# Shaping a nanobody against the kinase RsbW

The target is the serine/threonine-protein kinase RsbW from Pseudonocardia, or possibly one domain of it.

Target sequence: MTAEPNTTEPWLSLVVDASPALLAVVRGGIEAWLRNLRWRPEDIAPVVSAVSEAAGNAMEHAYRTEEPGTVTVDLAVERTSAGRRVCVEVSDRGSWRPAGSEPGRGNGIALMSALMAEVRVDARPEGTTVHLCSPWLHPG

Starting nanobody, numbered sequentially rather than by an antibody scheme: DVQLQESGGGLVQAGGSLRLSCAASGSVDDFNIMGWWRQAPGKEREFVARILSSGSTDLADSVKGRFTISIDSAENTLALQMNRLKPEDTAVYYCFAFNDNIYWGQGTQVTVSS

This is the structural model for those sequences.
């Protein structure tokens, strides 16, 4: 059995200032990256929408404090004999955010969970990480 | 705007079956994802099943092997076949669809008695 992890699969890391105006850069970056990897448009749209919700929530928290911060969007492809998927982590460093100020209350978590097969939110005083994975896409 | 209408809910004994349907005002083939969520009294809404435009399906672990999701393009409906129903399946079942916006139906009640 090989010990090699799937580190050879495509990955992308986007780091942007936590400004709502930069959400379009995040969306465009994800779209272009997945299109270059030959994701179909109908499979790209749900990923872009779910990640936009997570990144937008992260940007809103930094905007509310008036202090500059960043949002990191890390994407990786996972592949098996059954197909491939993209997994995404959206992270921020909102270290001044009070405990109990949760992203994804209400409609945001519902949207992400409707579109992605995995959704986990780890909200801590030092920052929030949202983990998302698309459904597995079978070879066409 | 897209409208979704669920049907097929009702009262059934444990071990029984129900088939839910969701009619869409637009073509079911135009959505990237369609699926079902449910909400039991006093609980949060939870995922049940989804079907992608490719035909690939994804089901919650609690319903795998018992529920099947499908699209009937000829009747323009999404279906959820529910077999071997348990009292824990009692909930309002909501259809959803996504094609840039997410749309929800009004829900249909499923009640499974012991």
């Amino acid at each position: 059995m090989t010990a090699e992890p799937n580190t050879t699969e495509p990955w992308l890391s986007l780091v942007v200032d936590a400004s709502p105006a930069l959400l379009a850069v995040v969306r465009g970056g994800i779209e272009a990256w997945l299109r270059n990897l030959r994701w179909r448009p109908e499979d790209i749209a749900p990923v872009v929408s779910a990640v936009s919700e997570a990144a937008g929530n992260a940007m809103e928290h930094a905007y509310r404090t008036e202090e500059p911060g960043t949002v990191t969007v890390d994407l990786a492809v996972e592949r098996t004999s059954a197909g491939r998927r993209v997994c995404v982590e959206v992270s921020d460093r909102g270290s001044w955010r009070p405990a109990g100020s949760e992203p994804g209350r209400g409609n945001g978590i519902a949207l992400m969970s409707a579109l992605m097969a995995e959704v986990r939110v780890d909200a801590r005083p030092e920052g929030t990480t949202v983990h998302l994975c698309s459904p597995w896409l079978h070879p066409g | 705007d897209v409208q979704l209408q669920e049907s097929g809910g009702g009262l059934v004994q444990a071990g029984g079956s129900l088939r839910l349907s969701c009619a869409a005002s637009g073509s079911v083939d135009d959505f990237n994802i369609m699926g079902w969520w449910r909400q039991a009294p006093g609980k949060e809404r939870e995922f049940v099943a989804r079907i992608l435009s490719s035909g690939s399906t994804d089901l919650a672990d609690s319903v795998k092997g018992r529920f099947t999701i499908s699209i009937d393009s000829a009747e323009n409906t999404l279906a959820l076949q529910m077999n071997r129903l348990k009292p824990e399946d009692t909930a309002v079942y909501y259809c959803f669809a996504f094609n840039d916006n997410i749309y929800w139906g009004q829900g249909t009640q499923v009640t499974v008695s012991s």

Every structure here is a computed model, and every gain, loss or tie is an estimate rather than a measurement.

## 1. I33→M/I102→F

What happens when the nanobody takes I33→M in CDR1 and I102→F in CDR3?

Result: The mutant is predicted to bind far worse, so the starting design remains the parent sequence. There, I33 rests against target P46 and L115, and I102 against target L111, all in helices. The mutant has no reliable placement on the target. Both replacements are still hydrophobic, which suggests that shape matters too, though either change could be responsible.

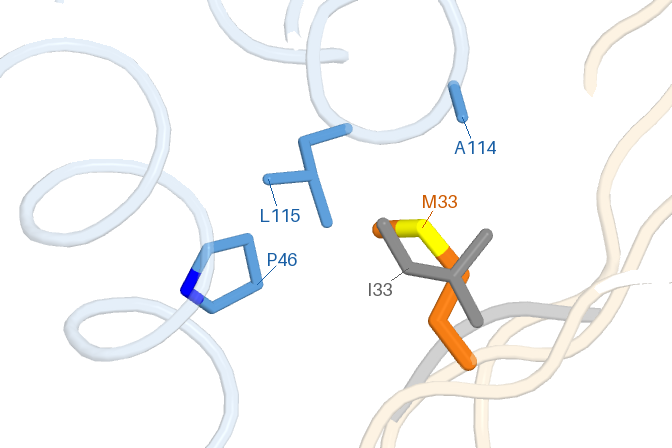
I33→M near target P46, A114 and L115, with the old side chain in gray, the new one in orange and target residues in blue. Throughout, dashed lines are the polar contacts of just the one model drawn; the text follows the consensus of the predictions, so the two can differ.

## 2. S54→R/D58→W

How does CDR2 respond to S54→R/D58→W?

Result: The pair is expected to hurt badly and is dropped. In the parent sequence, S54 only grazes target R40, and D58 only grazes target A117. The mutant's binding position is uncertain. A new arginine might repel R40, or tryptophan might lack room, but the two cannot be judged separately.

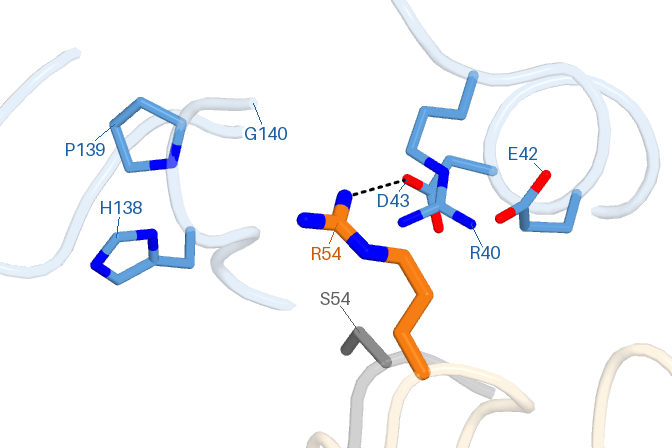
S54→R with target R40, E42, D43 and H138 nearby.

## 3. N32→M/I33→H

What do the neighboring CDR1 changes N32→M/I33→H do?

Result: Predicted binding is far worse, and neither change is kept. The binder's N32 packs against target E42 and hydrogen-bonds to its backbone, while I33 covers nonpolar P46 and L115. Methionine removes a polar amide and histidine brings polarity to a greasy patch. Either mismatch could explain why no convincing complex emerges.

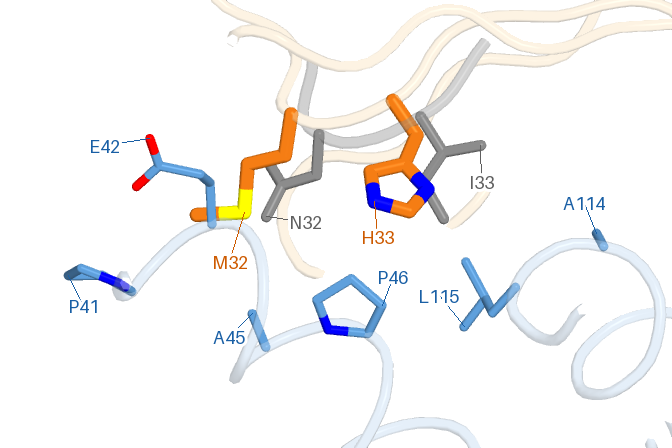
N32→M/I33→H beside target E42, A45, P46 and L115.

## 4. S53→H/F96→K

What follows from S53→H in CDR2 together with F96→K in CDR3?

Result: This mutant is predicted to bind much worse, leaving the parent sequence in place. S53 lies at the fringe of target R40 and E42, and F96 sits against target A114. The new complex cannot be modelled with confidence. Burying lysine's charge against an alanine would be costly, although the histidine may also contribute.

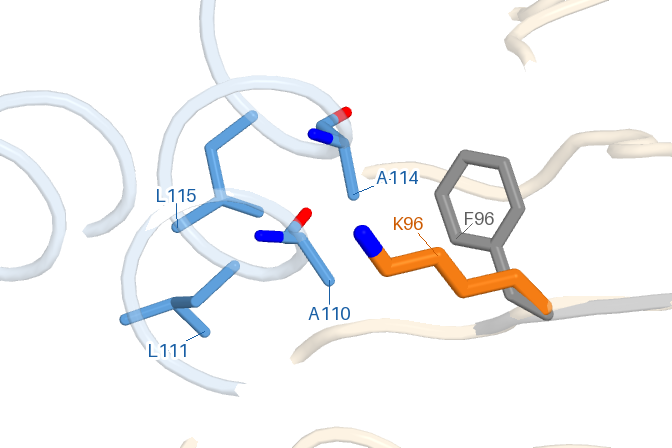
F96→K, laid onto the parent sequence's pose, near target A110, L111, A114 and L115.

## 5. F98→W

How does the single CDR3 change F98→W fare?

Result: It is expected to help, and the mutant becomes the parent sequence. Tryptophan lies against target A45, P46, S49 and L115, just as phenylalanine did. Its larger ring system probably covers this mostly nonpolar helical surface more fully. The gain comes even though the binder's N32 stops packing against target E42.

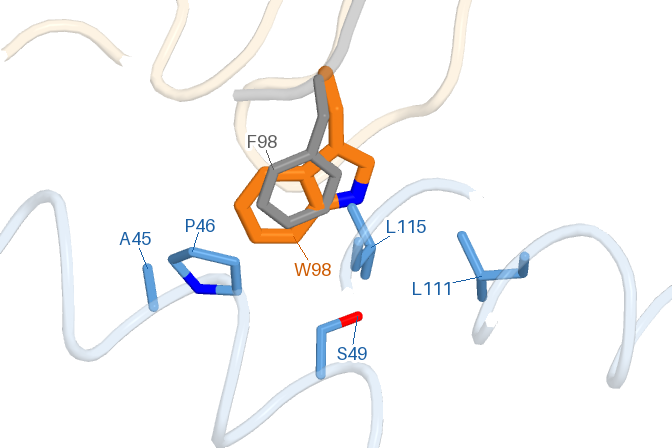
F98→W among target A45, P46, S49, L111 and L115.

## 6. D58→G/I102→H

What is the effect of D58→G in CDR2 with I102→H in CDR3?

Result: The prediction is for far worse binding, and both changes are discarded. In the current parent sequence, D58 and I102 make only glancing contact with target A117 and L111, respectively. The mutant has no dependable pose. Glycine may loosen the backbone and histidine may suit a leucine neighbor poorly, but such light contacts do not explain so large a loss.

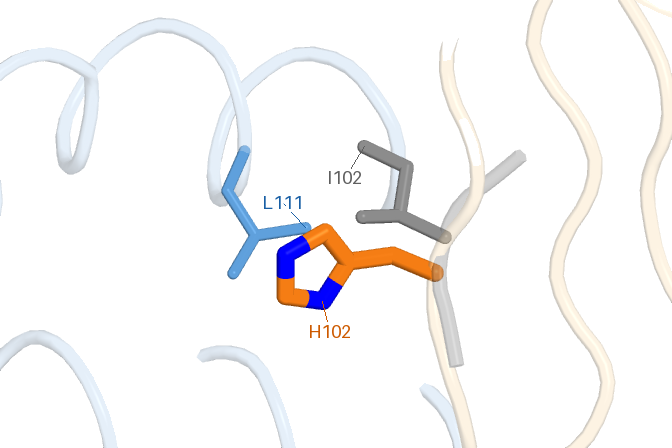
I102→H next to target L111.

## 7. D30→G/I102→L

What about D30→G in CDR1 with I102→L in CDR3?

Result: The mutant is predicted to bind better, and both changes enter the parent sequence. L102 packs against target L111, which isoleucine was only brushing. Leucine branches farther from the backbone and may reach this helix more easily. Position 30 has no stable target contact before or after, yet it could act through loop shape or charge, so the credit stays with the pair.

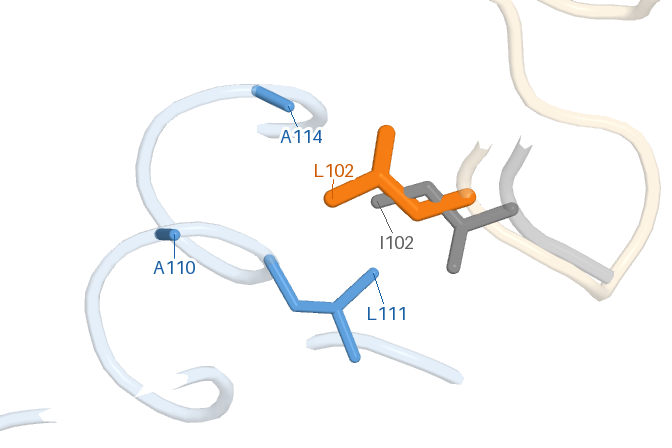
I102→L beside target A110, L111 and A114.

## 8. W98→Q

How does the nanobody fare with W98→Q in CDR3?

Result: This change alone is expected to hurt severely and is not kept. W98 spans target A45, P46, S49 and L115, and with glutamine there is no trustworthy docking arrangement. A flexible, polar amide is probably a poor substitute for a broad aromatic face on this surface.

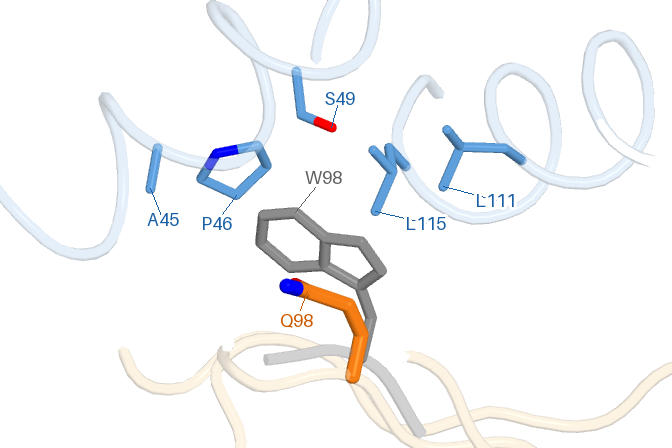
W98→Q, laid onto the parent sequence's pose, near target A45, P46, S49, L111 and L115.

## 9. N32→D/S54→V

What comes of pairing N32→D in CDR1 with S54→V in CDR2?

Result: Far worse binding is predicted, so the parent sequence stands. N32 hydrogen-bonds to the backbone of target E42, and S54 just reaches target R40. The mutant's placement is unresolved. Aspartate, like methionine earlier, lacks asparagine's amide, and it also puts a negative charge near a glutamate. Valine's share of the loss is unknown.

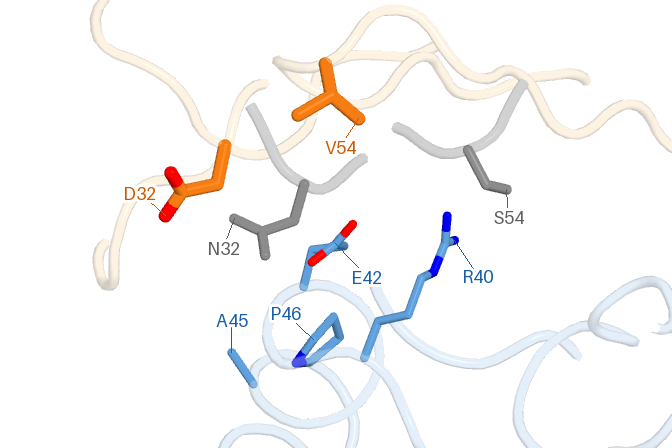
N32→D/S54→V with target R40, E42, A45 and P46.

## 10. L52→I/L102→H

Where does L52→I in CDR2 with L102→H in CDR3 lead?

Result: The mutant is predicted to bind worse and is set aside. Position 52 still packs against P135 in a target loop, and position 102 still meets target L111. The partners are unchanged, so any explanation is an inference: isoleucine may fit the proline less snugly, or histidine may be too polar for the leucine.

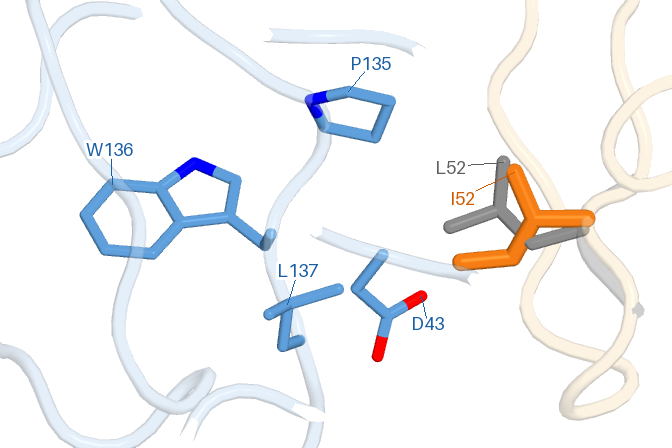
L52→I near target D43, P135, W136 and L137.

## 11. R50→K/L52→M

How do R50→K/L52→M, both in CDR2, affect the design?

Result: They are expected to hurt greatly, and neither is retained. R50 hydrogen-bonds to the backbone of target S113, A114 and M116, where a helix gives way to a loop, and L52 rests on target P135. No credible pose is found for the mutant. Lysine keeps the charge but lacks arginine's flat fan of hydrogen-bond donors. That is a plausible cause, though methionine is not cleared.

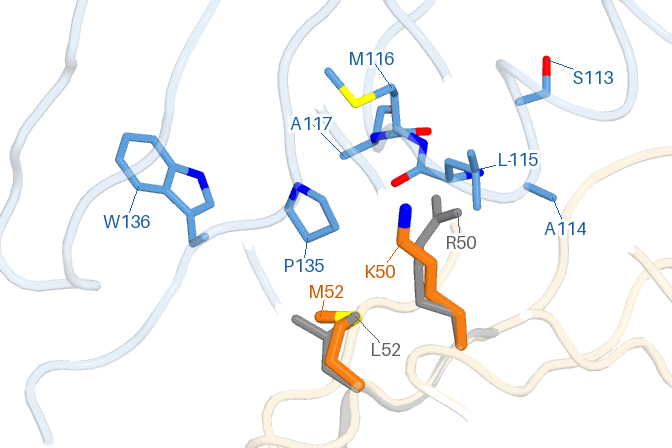
R50→K/L52→M, laid onto the parent sequence's pose, near target S113, A114, M116 and P135.

## 12. R50→T/W98→L

What happens with R50→T in CDR2 and W98→L in CDR3?

Result: Binding is predicted to be far worse, and the parent sequence is unchanged. The mutant has no well-defined position on the target. Threonine is probably too short to reach the target backbone at S113, A114 and M116. Leucine offers less surface than tryptophan to target A45, P46, S49 and L115. Either loss might be enough.

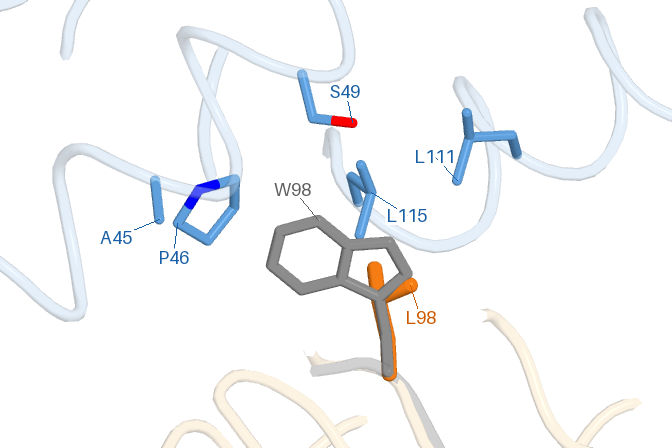
W98→L, laid onto the parent sequence's pose, near target A45, P46, S49, L111 and L115.

## 13. W98→F

What does W98→F, a return to the starting residue, do in this background?

Result: The reversal is expected to hurt, so tryptophan stays. Phenylalanine meets the same target residues, A45, P46, S49 and L115, and the binder's N32 regains its packing against target E42. This mirrors mutant 5 and suggests that the larger ring is worth more than the recovered contact.

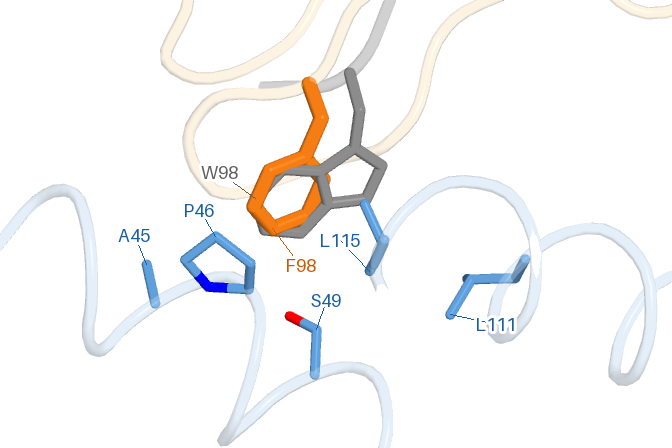
W98→F among target A45, P46, S49, L111 and L115.

## 14. I33→T/W98→I

How does I33→T in CDR1 combine with W98→I in CDR3?

Result: This mutant is predicted to bind far worse and is abandoned. I33 and W98 both lie against target P46 and L115, and without them the model gives no assured binding position. Making one side chain more polar and the other smaller probably strips nonpolar cover from a shared patch, although their separate effects are unknown.

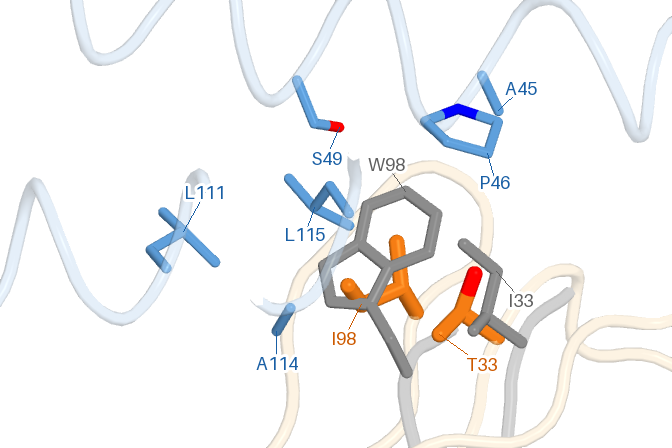
I33→T/W98→I near target A45, P46, S49 and L115.

## 15. S54→A/L102→Q

What is the outcome of S54→A in CDR2 with L102→Q in CDR3?

Result: The pair is expected to hurt substantially and is not carried forward. A54 skims target R40 as serine did, and Q102 still packs against target L111. Glutamine's amide may be unwelcome beside leucine, or serine's hydroxyl may support its own loop. The contacts alone do not account for the size of the drop.

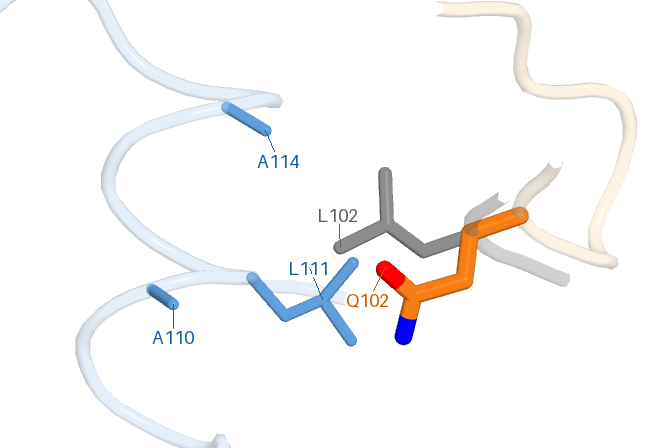
L102→Q beside target A110, L111 and A114.

## 16. D29→S/F96→I

What do D29→S in CDR1 and F96→I in CDR3 bring?

Result: Better binding is predicted, and both changes join the parent sequence. I96 only brushes target A114, where phenylalanine packed against it, and position 29 has no lasting target contact in either form. Elsewhere, the binder's S56 now packs against target H138. A smaller residue at 96 may let the nanobody settle differently, or losing a negative charge at 29 may matter. Neither is tested alone.

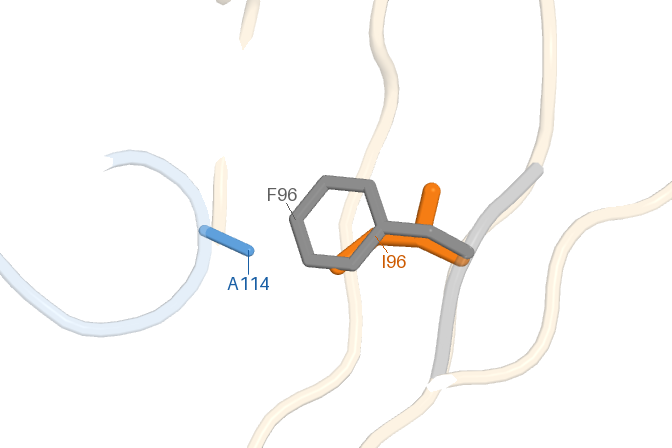
F96→I next to target A114.

## 17. I33→V/D100→G

How does the design respond to I33→V in CDR1 and D100→G in CDR3?

Result: The mutant is predicted to bind about as well as the parent sequence, which is retained. Valine keeps the packing against target P46 and L115, and position 100 makes no consistent target contact either way. Valine shares isoleucine's nonpolar, branched shape, which may be what this site needs.

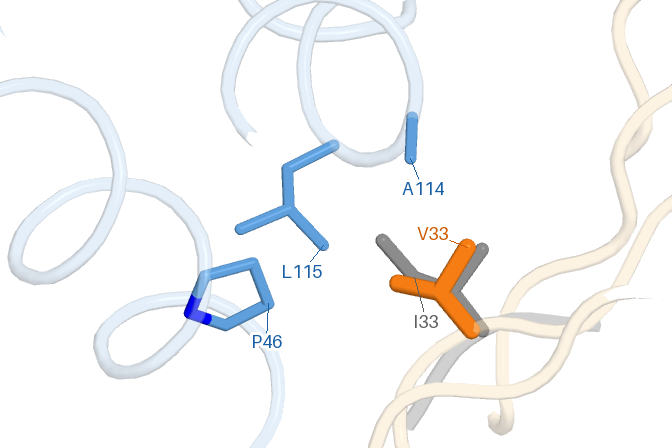
I33→V near target P46, A114 and L115.

## 18. S54→Y

What does S54→Y in CDR2 do by itself?

Result: It is expected to hurt heavily and is not adopted. Tyrosine packs against target R40, which serine scarcely reached, but the binder's S56 loses its packing against target H138. The ring may shift CDR2, so a contact gained locally can carry a cost elsewhere. Bulk need not be the whole story at this position, since the mutant containing alanine also fares poorly, albeit with a second change.

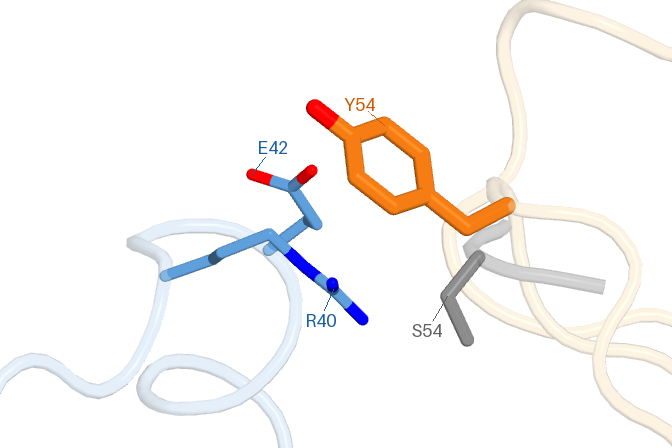
S54→Y beside target R40 and E42.

## What the predictions favor

The best design is mutant 16, which carries D29→S/D30→G/F96→I/F98→W/I102→L relative to the start. It is predicted to bind far better than the starting nanobody, and its interface is modelled with confidence.

Final sequence: DVQLQESGGGLVQAGGSLRLSCAASGSVSGFNIMGWWRQAPGKEREFVARILSSGSTDLADSVKGRFTISIDSAENTLALQMNRLKPEDTAVYYCIAWNDNLYWGQGTQVTVSS

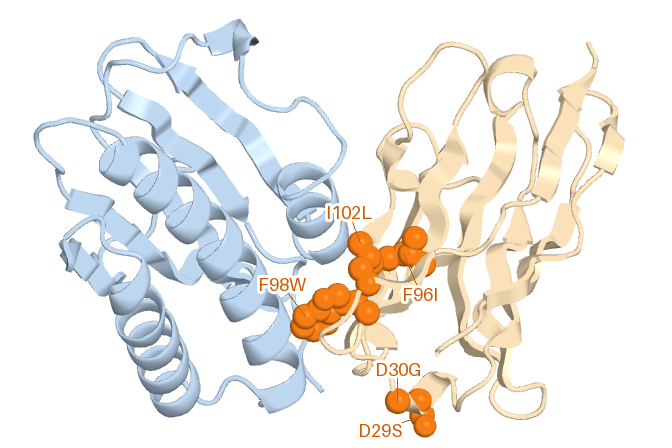
The whole final complex, with the target in pale blue, the binder in pale orange and side chains that differ from the start as orange spheres.

The predictions favor nonpolar cover for the target's helices. The clearest preference is at binder position 98, facing target A45, P46, S49 and L115: tryptophan beats phenylalanine, and every mutant with a nonaromatic residue there does far worse. Next to it, position 33 suits isoleucine or valine against target P46 and L115. Leucine at 102 packs against target L111 and A114 in the final model, and framework W37, never varied, lies against target S113 and A114.

Around this patch, the favored design hydrogen-bonds to the target's backbone: R50 to S113, A114 and M116, N32 to E42, and S56 to H138. The binder's L52 adds nonpolar packing against target P135. Keeping R50, N32 and L52 is the cautious choice, although each is replaced only alongside another change. Likewise, S29, G30 and I96 are supported only as members of pairs.

The predictions discourage shrinking the ring at 98 and placing tyrosine at 54, where every replacement for serine appears in a much poorer mutant. On the weaker evidence of paired changes, they also argue against polar or charged side chains at 33, 96 and 102, which face the target's nonpolar helical surface.